A protein surface that mixes exposed hydrophobic side chains with arginines poses two problems at once: a binder has to cover the nonpolar parts closely while offering suitable partners to the charges beside them. The target, a DUF6950 family protein from Alphaproteobacteria, presented such a surface. All structures here were computed, and the effect of each sequence change was inferred from a model's assessment of the interface rather than measured.

Target sequence: MHLDDYLDAASRRPWIYGGGHDGWQGHDCTLFLANWAHSFGRGDPGVYRGSYATKEEAVAIIERARGLVPLIMTALVNVGWRGRDGDPQDGDIGVVVCDGIDVGAIRRGRRWIIADEHQLAHLPGNLFIRTVWHP

Starting binder, a helical miniprotein of 85 residues: SDEELAKELAEEFKKFFPDPDDREGIEKQAKWAGGILAFAELLEKKGNKKAAKISKLAAKLLKKALRKKYPNDPELEKEFKKYPD

Co-folded model of the target and the binder:
């Protein structure tokens, strides 16, 4: 799937922690990333998909994994994504720092795209990068 | 290629290894090893045995690398005791 087609579709996706009862009815901040990675046809990195329904449960999952980086990295490598050592490219997934908080995002041009409860937000492309993965 | 993926995952985590005198950083790395095992337990519960095997092996490789890099660090061993190998 082309990145711009994915982002356009994702902009209309309902916000549902855990994605709903089957895990595919909506998305949240991490399932937004998992849905993009899943579109490459190498398996679903959304391991917790459908297993939670609240913000508090989503936070607990990240805490059990001991952080957003180990959660996303472990999930992505298991579906064939690899760390990138150079500059981010369109379609890469990264963990970046926004206002002192780790966030998972998709690279598009000079922006980092995140899903929040209301919309896809466009963050500056020059945020500090914890790490970046490519398909 | 399961072993190759596990090595690649462990190598990705090694990029975060801190200086030996950064005690908070070392504790964080030990916790991340536990996080990989928690993730592997979920994968196994959901029936994804291949990914669970890869993640367990990556955790073993990561723990070995941490012990080699920080051989006398009591925070590593304290944290490692909180989860099985």
């Amino acid at each position: 799937m082309h990145l711009d087609d994915y982002l356009d579709a994702a902009s209309r996706r309902p916000w549902i922690y855990g994605g709903g009862h089957d895990g595919w009815q909506g998305h949240d901040c991490t399932l937004f990333l998992a849905n993009w990675a899943h579109s490459f046809g190498r398996g679903d990195p959304g391991v917790y998909r459908g297993s939670y329904a609240t913000k508090e449960e989503a936070v607990a999952i990240i805490e059990r994994a001991r952080g957003l980086v180990p959660l996303i990295m472990t999930a992505l490598v298991n579906v064939g994504w690899r760390g990138r050592d150079g500059d981010p490219q369109d379609g890469d997934i990264g963990v970046v720092v926004c206002d002192g908080i780790d966030v998972g995002a998709i690279r598009r041009g000079r922006r980092w795209i995140i899903a929040d409860e209301h919309q896809l937000a466009h963050l500056p492309g020059n945020l500090f990068i914890r790490t970046v993965w490519h398909p | 290629s399961d072993e190759e993926l596990a090595k690649e995952l462990a190598e990705e985590f090694k990029k975060f290894f801190p200086d030996p005198d950064d005690r908070e950083g070392i504790e964080k790395q030990a916790k991340w090893a536990g996080g990989i095992l928690a993730f592997a337990e979920l994968l196994e519960k959901k029936g994804n045995k291949k990914a669970a095997k890869i993640s367990k092996l990556a955790a073993k490789l990561l723990k070995k690398a941490l012990r080699k890099k920080y051989p006398n660090d009591p925070e590593l061993e304290k944290e490692f005791k909180k989860y099985p190998d």

The binder's first helix lay against the target's helical residues P70, M73, T74 and V77, with salt bridges to target R82 and D85. Its second helix covered target V47, Y48 and L71 and met R64 and R66, while its third reached target N78. Every replacement below was made in the binder, and each candidate was compared with the parent sequence, meaning the best design up to that point.

## Candidate 1: F13I and L43F

With F13I and L43F together, the binder was predicted to bind worse. In the first helix, F13 had rested against target P70 and M73, whereas the shorter isoleucine only grazed M73. In the second, F43 touched target V47 just as leucine had. Thinner coverage of P70 and M73 was a plausible cause, although the two replacements could not be separated. Neither was kept.

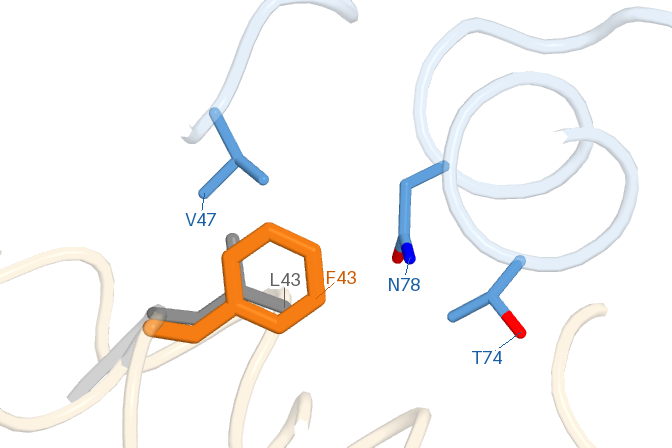
L43F near target V47, T74 and N78, with the old side chain in gray, the new one in orange and target residues in blue. Each close-up shows one of several predicted models, with close polar atoms joined by dashes; the discussion ignores those that don't recur across predictions.

## Candidate 2: A51L

A51L made the binder far less likely to bind, by the model. The small alanine in the third helix had sat against target N78. With leucine there, the model could not place the binder reliably, so there were no new contacts to explain the loss. The parent sequence stayed.

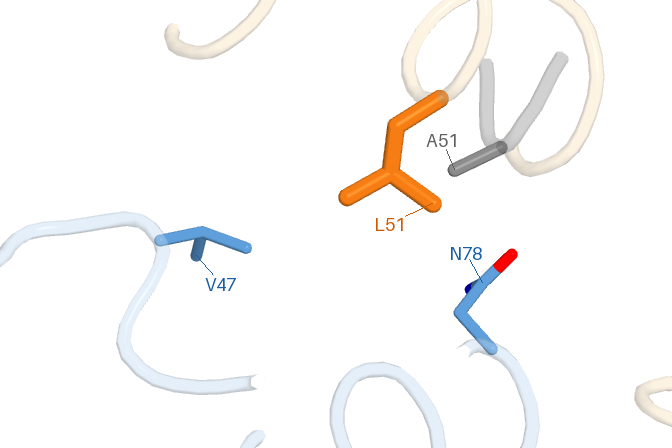
A51L with target V47 and N78.

## Candidate 3: E8T

Predicted affinity increased with E8T. The glutamate in the first helix had formed a salt bridge with target R82; threonine still touched that arginine but carried no charge. Binder K28 also came near the like-charged target R130. These contacts did not explain the gain, though an exposed salt bridge can be worth little when water solvates both partners well. E8T entered the parent sequence.

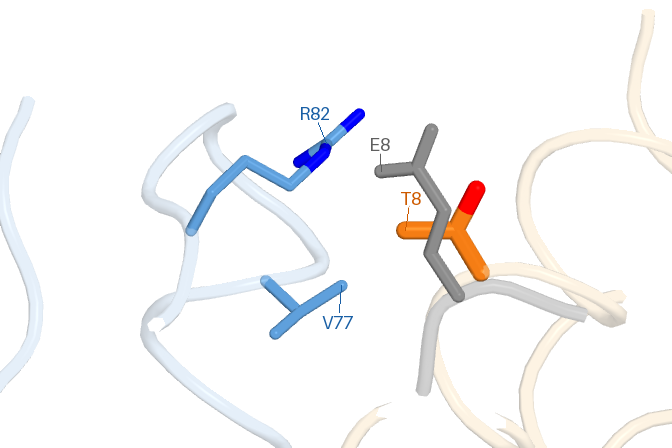
E8T beside target V77 and R82.

## Candidate 4: Y83D

Y83D was predicted to stabilize the complex. The tyrosine, in a loop near the binder's end, had hydrogen-bonded to target R66, while the aspartate made no lasting contact in this structure. Elsewhere, binder E12 moved from target M73 and G83 to W133. A negative charge near R66 may have helped even without direct pairing. The replacement was carried forward.

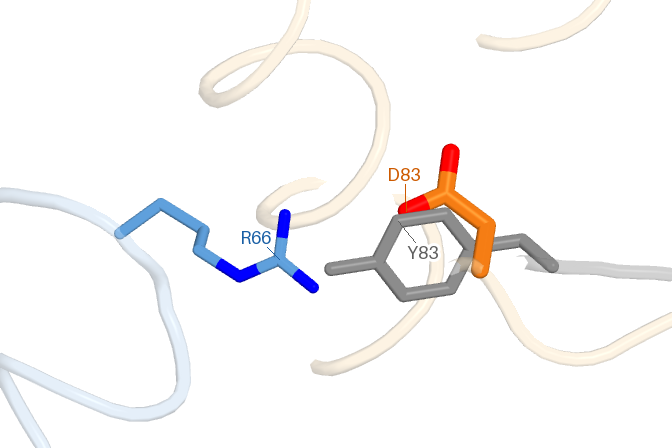
Y83D and target R66.

## Candidate 5: F16L

The candidate carrying F16L was predicted to bind more weakly. F16, in the first helix, had touched target V69, M73 and R130; leucine kept V69 and M73 but exchanged R130 for T131. Binder F13 also lost target P70, and binder W32 no longer lay against target R66. The smaller side chain may have loosened this region, and the parent sequence was unchanged.

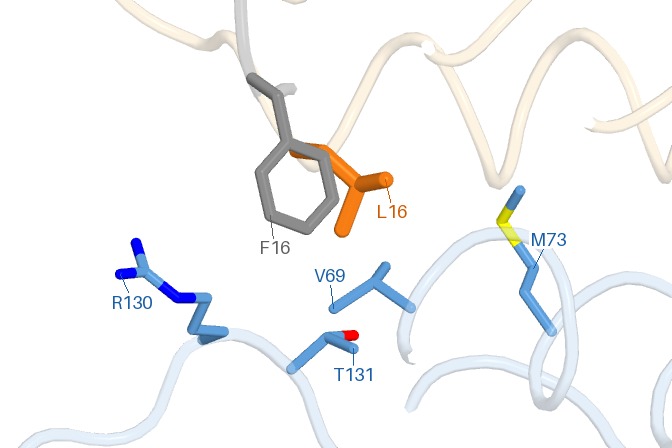
F16L among target V69, M73, R130 and T131.

## Candidate 6: F16L and E27M

Combining F16L with E27M gave a binder predicted to bind more tightly. L16 touched target M73 and T131, giving up the phenylalanine's V69 and R130, and binder K82 gained a backbone hydrogen bond with target R66. Position 27, in the second helix, had no persistent target contact as either residue. Because F16L alone had fared worse on the same parent sequence, E27M made the difference, perhaps indirectly through the binder's own structure. Both were kept.

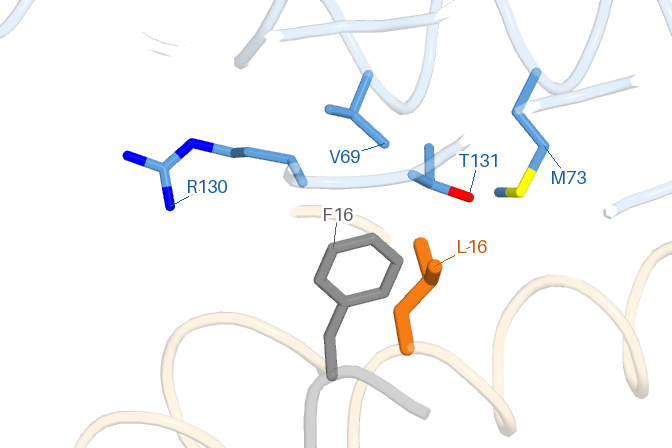
F16L, made here alongside E27M, with target V69, M73, R130 and T131.

## Candidate 7: F39Y and E41K

Predicted affinity decreased sharply with F39Y and E41K, both in the second helix. F39 had nestled among target V47, Y48, L71, T74 and A75; tyrosine lost Y48 and brought a hydroxyl into largely nonpolar surroundings. E41 had brushed target R64, a contact that lysine did not hold. Burying a polar group or placing a positive charge near arginine could each have been costly. The pair was discarded.

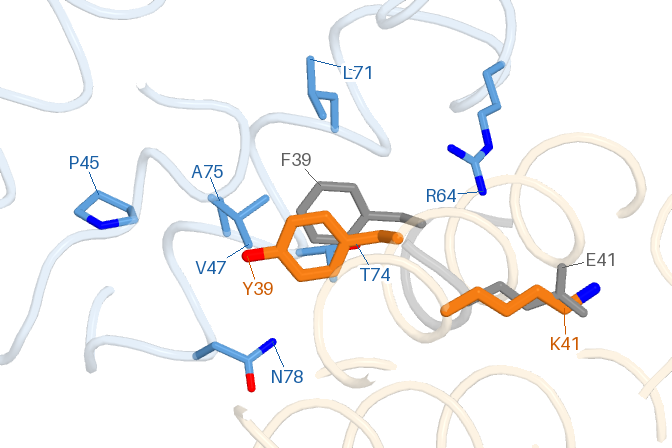
F39Y and E41K with target P45, V47, R64, L71, T74, A75 and N78.

## Candidate 8: T8W and L42V

T8W with L42V was predicted to bind far worse. Tryptophan extended beyond the threonine's contact with target R82 to V77, G83 and W133, and V42 added target V47 to the leucine's Y48. However, binder L9 lost target T74, and binder E12 lost its hydrogen bond to the target's G83 backbone. The bulky ring may have displaced the first helix, but valine, a poorer helix former, could also have contributed. Neither was retained.

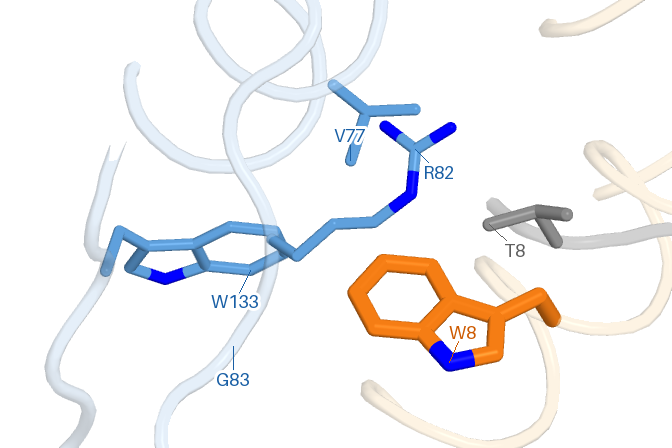
T8W against target V77, R82, G83 and W133.

## Candidate 9: L9I

L9I was predicted to destabilize the complex greatly. Leucine had reached from the first helix to both target T74 and V77, but isoleucine touched only V77. The two residues are isomers, so shape was the likely issue: isoleucine branches next to the backbone and distributes its bulk differently. The parent sequence kept L9.

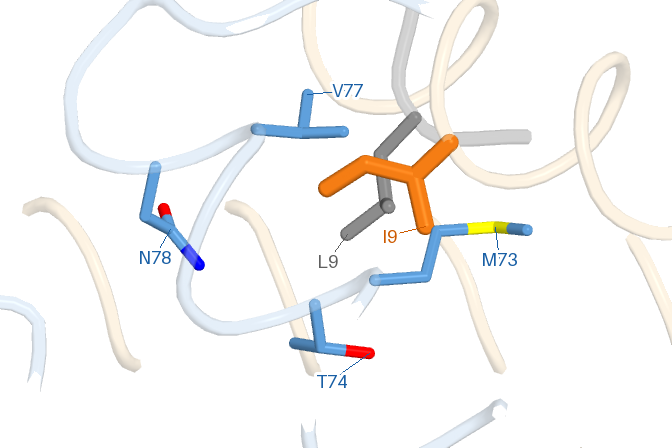
L9I facing target M73, T74, V77 and N78.

## Candidate 10: A51Y

A51Y left predicted affinity about the same. Alanine had touched only target N78, whereas tyrosine also reached V47, T74 and A75 and hydrogen-bonded to the A75 backbone. In exchange, binder F39 lost A75 and binder S55 lost its hydrogen bond to N78, so gains and losses may have cancelled. Since a large ring fitted, size alone could not explain the earlier leucine result. A51 stayed.

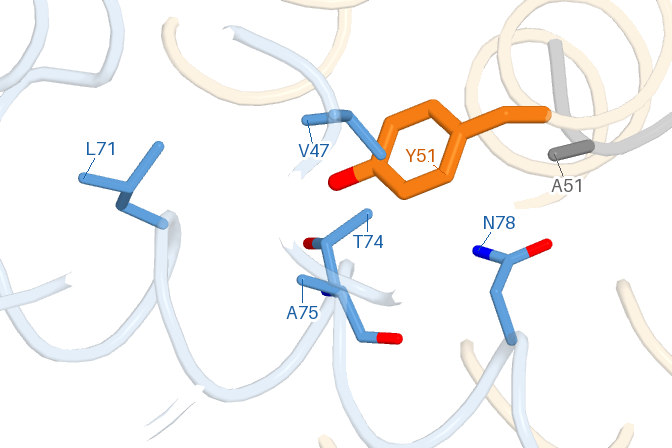
A51Y with target V47, L71, T74, A75 and N78.

## Candidate 11: L9N

By the model, L9N made binding much less likely. Asparagine kept target V77 and formed a hydrogen bond to N78, but, like isoleucine, it lost T74. Binder A51 and S55 also lost their contacts with N78. The new hydrogen bond apparently could not repay the loss of nonpolar coverage, and the replacement was dropped.

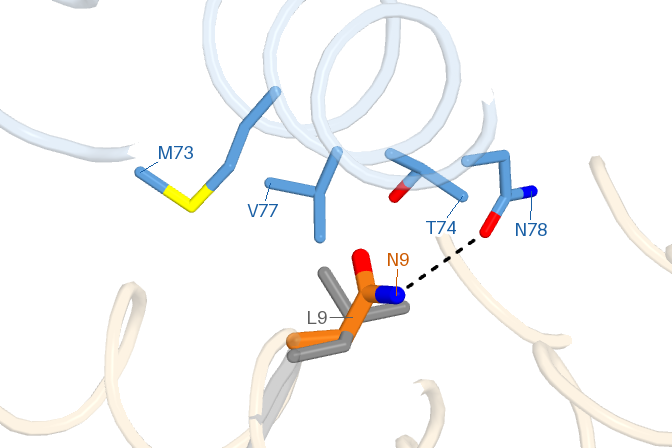
L9N near target M73, T74, V77 and N78.

## Candidate 12: L9F

With L9F, the binder was predicted to bind about as well as the parent sequence. Phenylalanine preserved the leucine's contacts with target T74 and V77 and added M73, which binder L16 gave up. Across the variants at position 9, a hydrophobic side chain able to reach T74 appeared to be the requirement. With no clear gain, leucine remained.

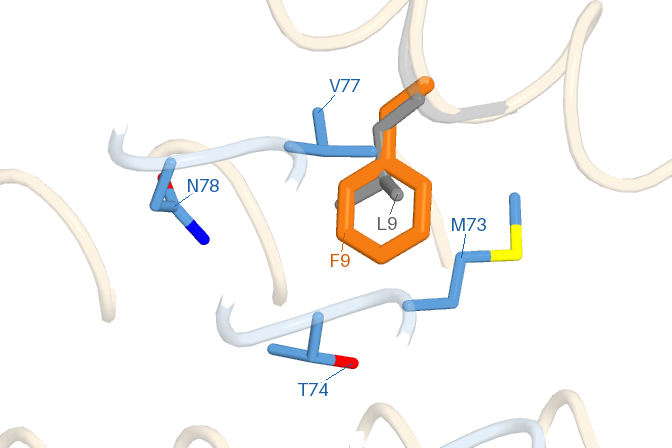
L9F alongside target M73, T74, V77 and N78.

## Candidate 13: D83S

D83S was predicted to bind worse. In the current parent sequence, unlike the structure in which it first appeared, binder D83 formed a salt bridge with target R66. Serine offered a neutral hydrogen bond instead, as the original tyrosine had. This suggested that the charge itself was useful, and aspartate was retained.

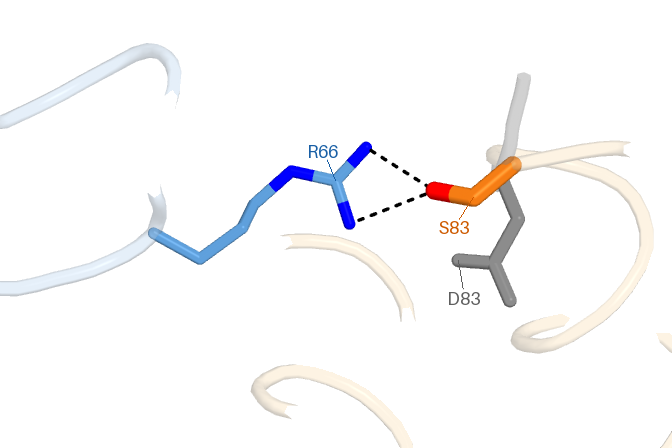
D83S next to target R66.

## Candidate 14: D83G

D83G caused a large decrease in predicted affinity. Glycine had no side chain to replace the salt bridge and hardly met target R66; it may also have made the loop more flexible. The order of aspartate, serine and glycine was consistent with a charged partner serving R66 best and a neutral hydrogen bond coming second. D83 stayed.

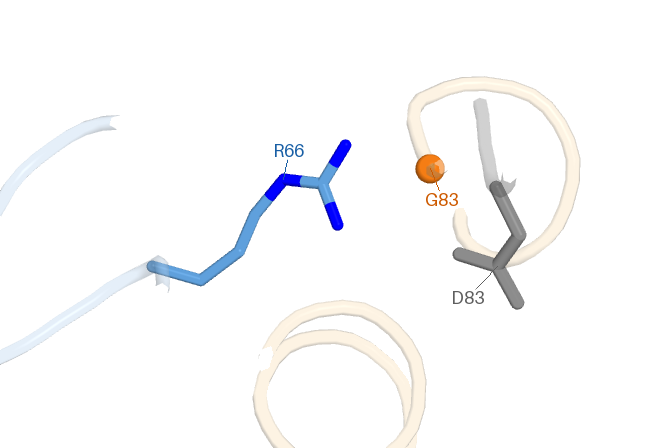
D83G with target R66.

## Candidate 15: L5Y

The L5Y candidate was predicted to bind much more weakly. L5, early in the first helix, had only skimmed target V77 and R82, while tyrosine settled against R82 alone. Binder E12 and F13 even gained contacts with target M73 and P70, respectively. The contacts did not account for so large a loss. The parent sequence was unchanged.

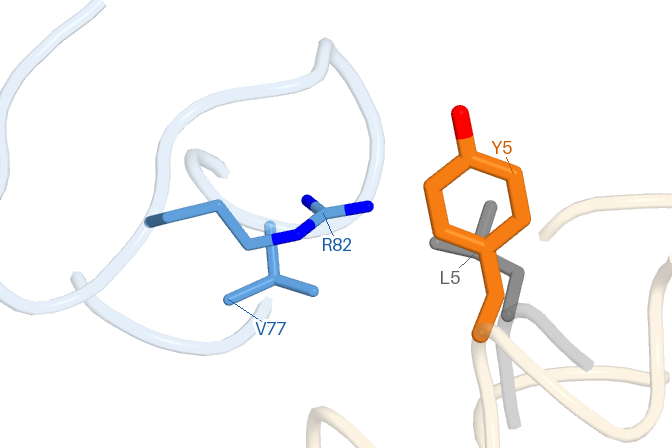
L5Y near target V77 and R82.

## Candidate 16: F13M and A51L

Together, F13M and A51L were predicted to bind better. F13 had by now touched only target M73, whereas the flexible methionine covered both P70 and M73. L51 added target T74 to the alanine's N78, and binder L5 and E12 closed onto target V77, although binder S55 lost its hydrogen bond to N78. A51L had fared very poorly alone in an earlier parent sequence, so its effect seemed to depend on methionine or on the intervening replacements. Neither could be credited separately, and both were carried forward.

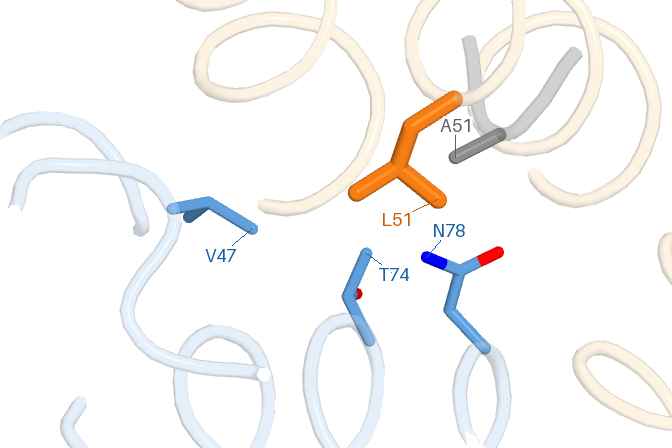
A51L, made here alongside F13M, with target V47, T74 and N78.

## Candidate 17: E12M

E12M made no clear difference to predicted binding. Methionine kept the glutamate's contacts with target M73, V77 and R82 but lost its hydrogen bond to the target's G83 backbone. A more hydrophobic side chain may have offset that loss. The parent sequence kept E12.

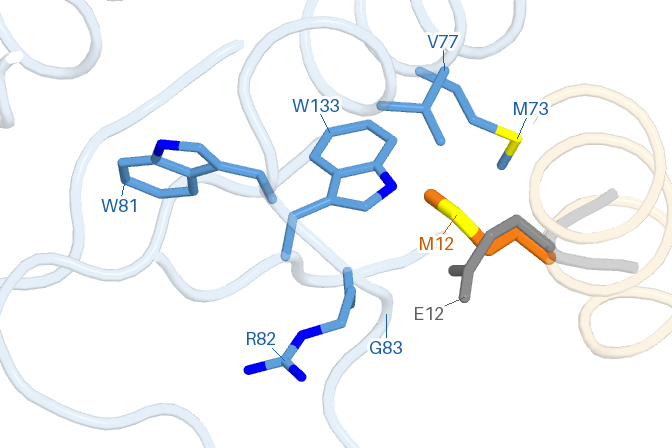
E12M among target M73, V77, W81, R82, G83 and W133.

## The final design

Candidate 16 was the best overall and was predicted to bind far better than the starting binder, with a confidently modelled interface. It carried E8T, F13M, F16L, E27M, A51L and Y83D.

Final binder: SDEELAKTLAEEMKKLFPDPDDREGIMKQAKWAGGILAFAELLEKKGNKKLAKISKLAAKLLKKALRKKYPNDPELEKEFKKDPD

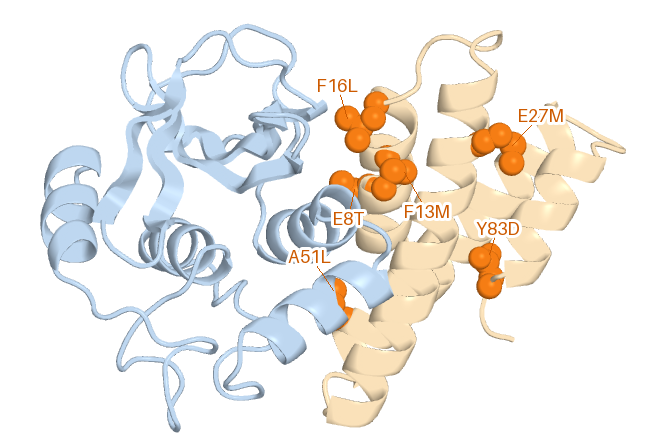
The whole final complex, with the target in pale blue, the binder in pale orange and side chains that differ from the start as orange spheres.

The predictions favored close hydrophobic coverage of the target's helical face. Binder position 9 needed a nonpolar side chain reaching target T74 and V77, either leucine or phenylalanine. M13 and L16 covered target P70, M73 and T131, and L51 met T74 and N78, although these were accepted only in combinations. In the second helix, W32 lay against target V69 and P70, while F39, L42 and L43 covered the patch around V47, Y48 and L71.

Among the charges, the predictions favored aspartate at binder position 83, opposite target R66, but threonine over glutamate at position 8, beside target R82. Binder E41 paired with target R64 and binder K15 with target D85, though neither was tested alone. The model disfavored isoleucine or asparagine at position 9, tyrosine at position 5 and removing the charge at position 83, as well as the pairs F13I with L43F, F39Y with E41K, and T8W with L42V. Larger side chains that touched more of this target did not, by that alone, improve predicted binding.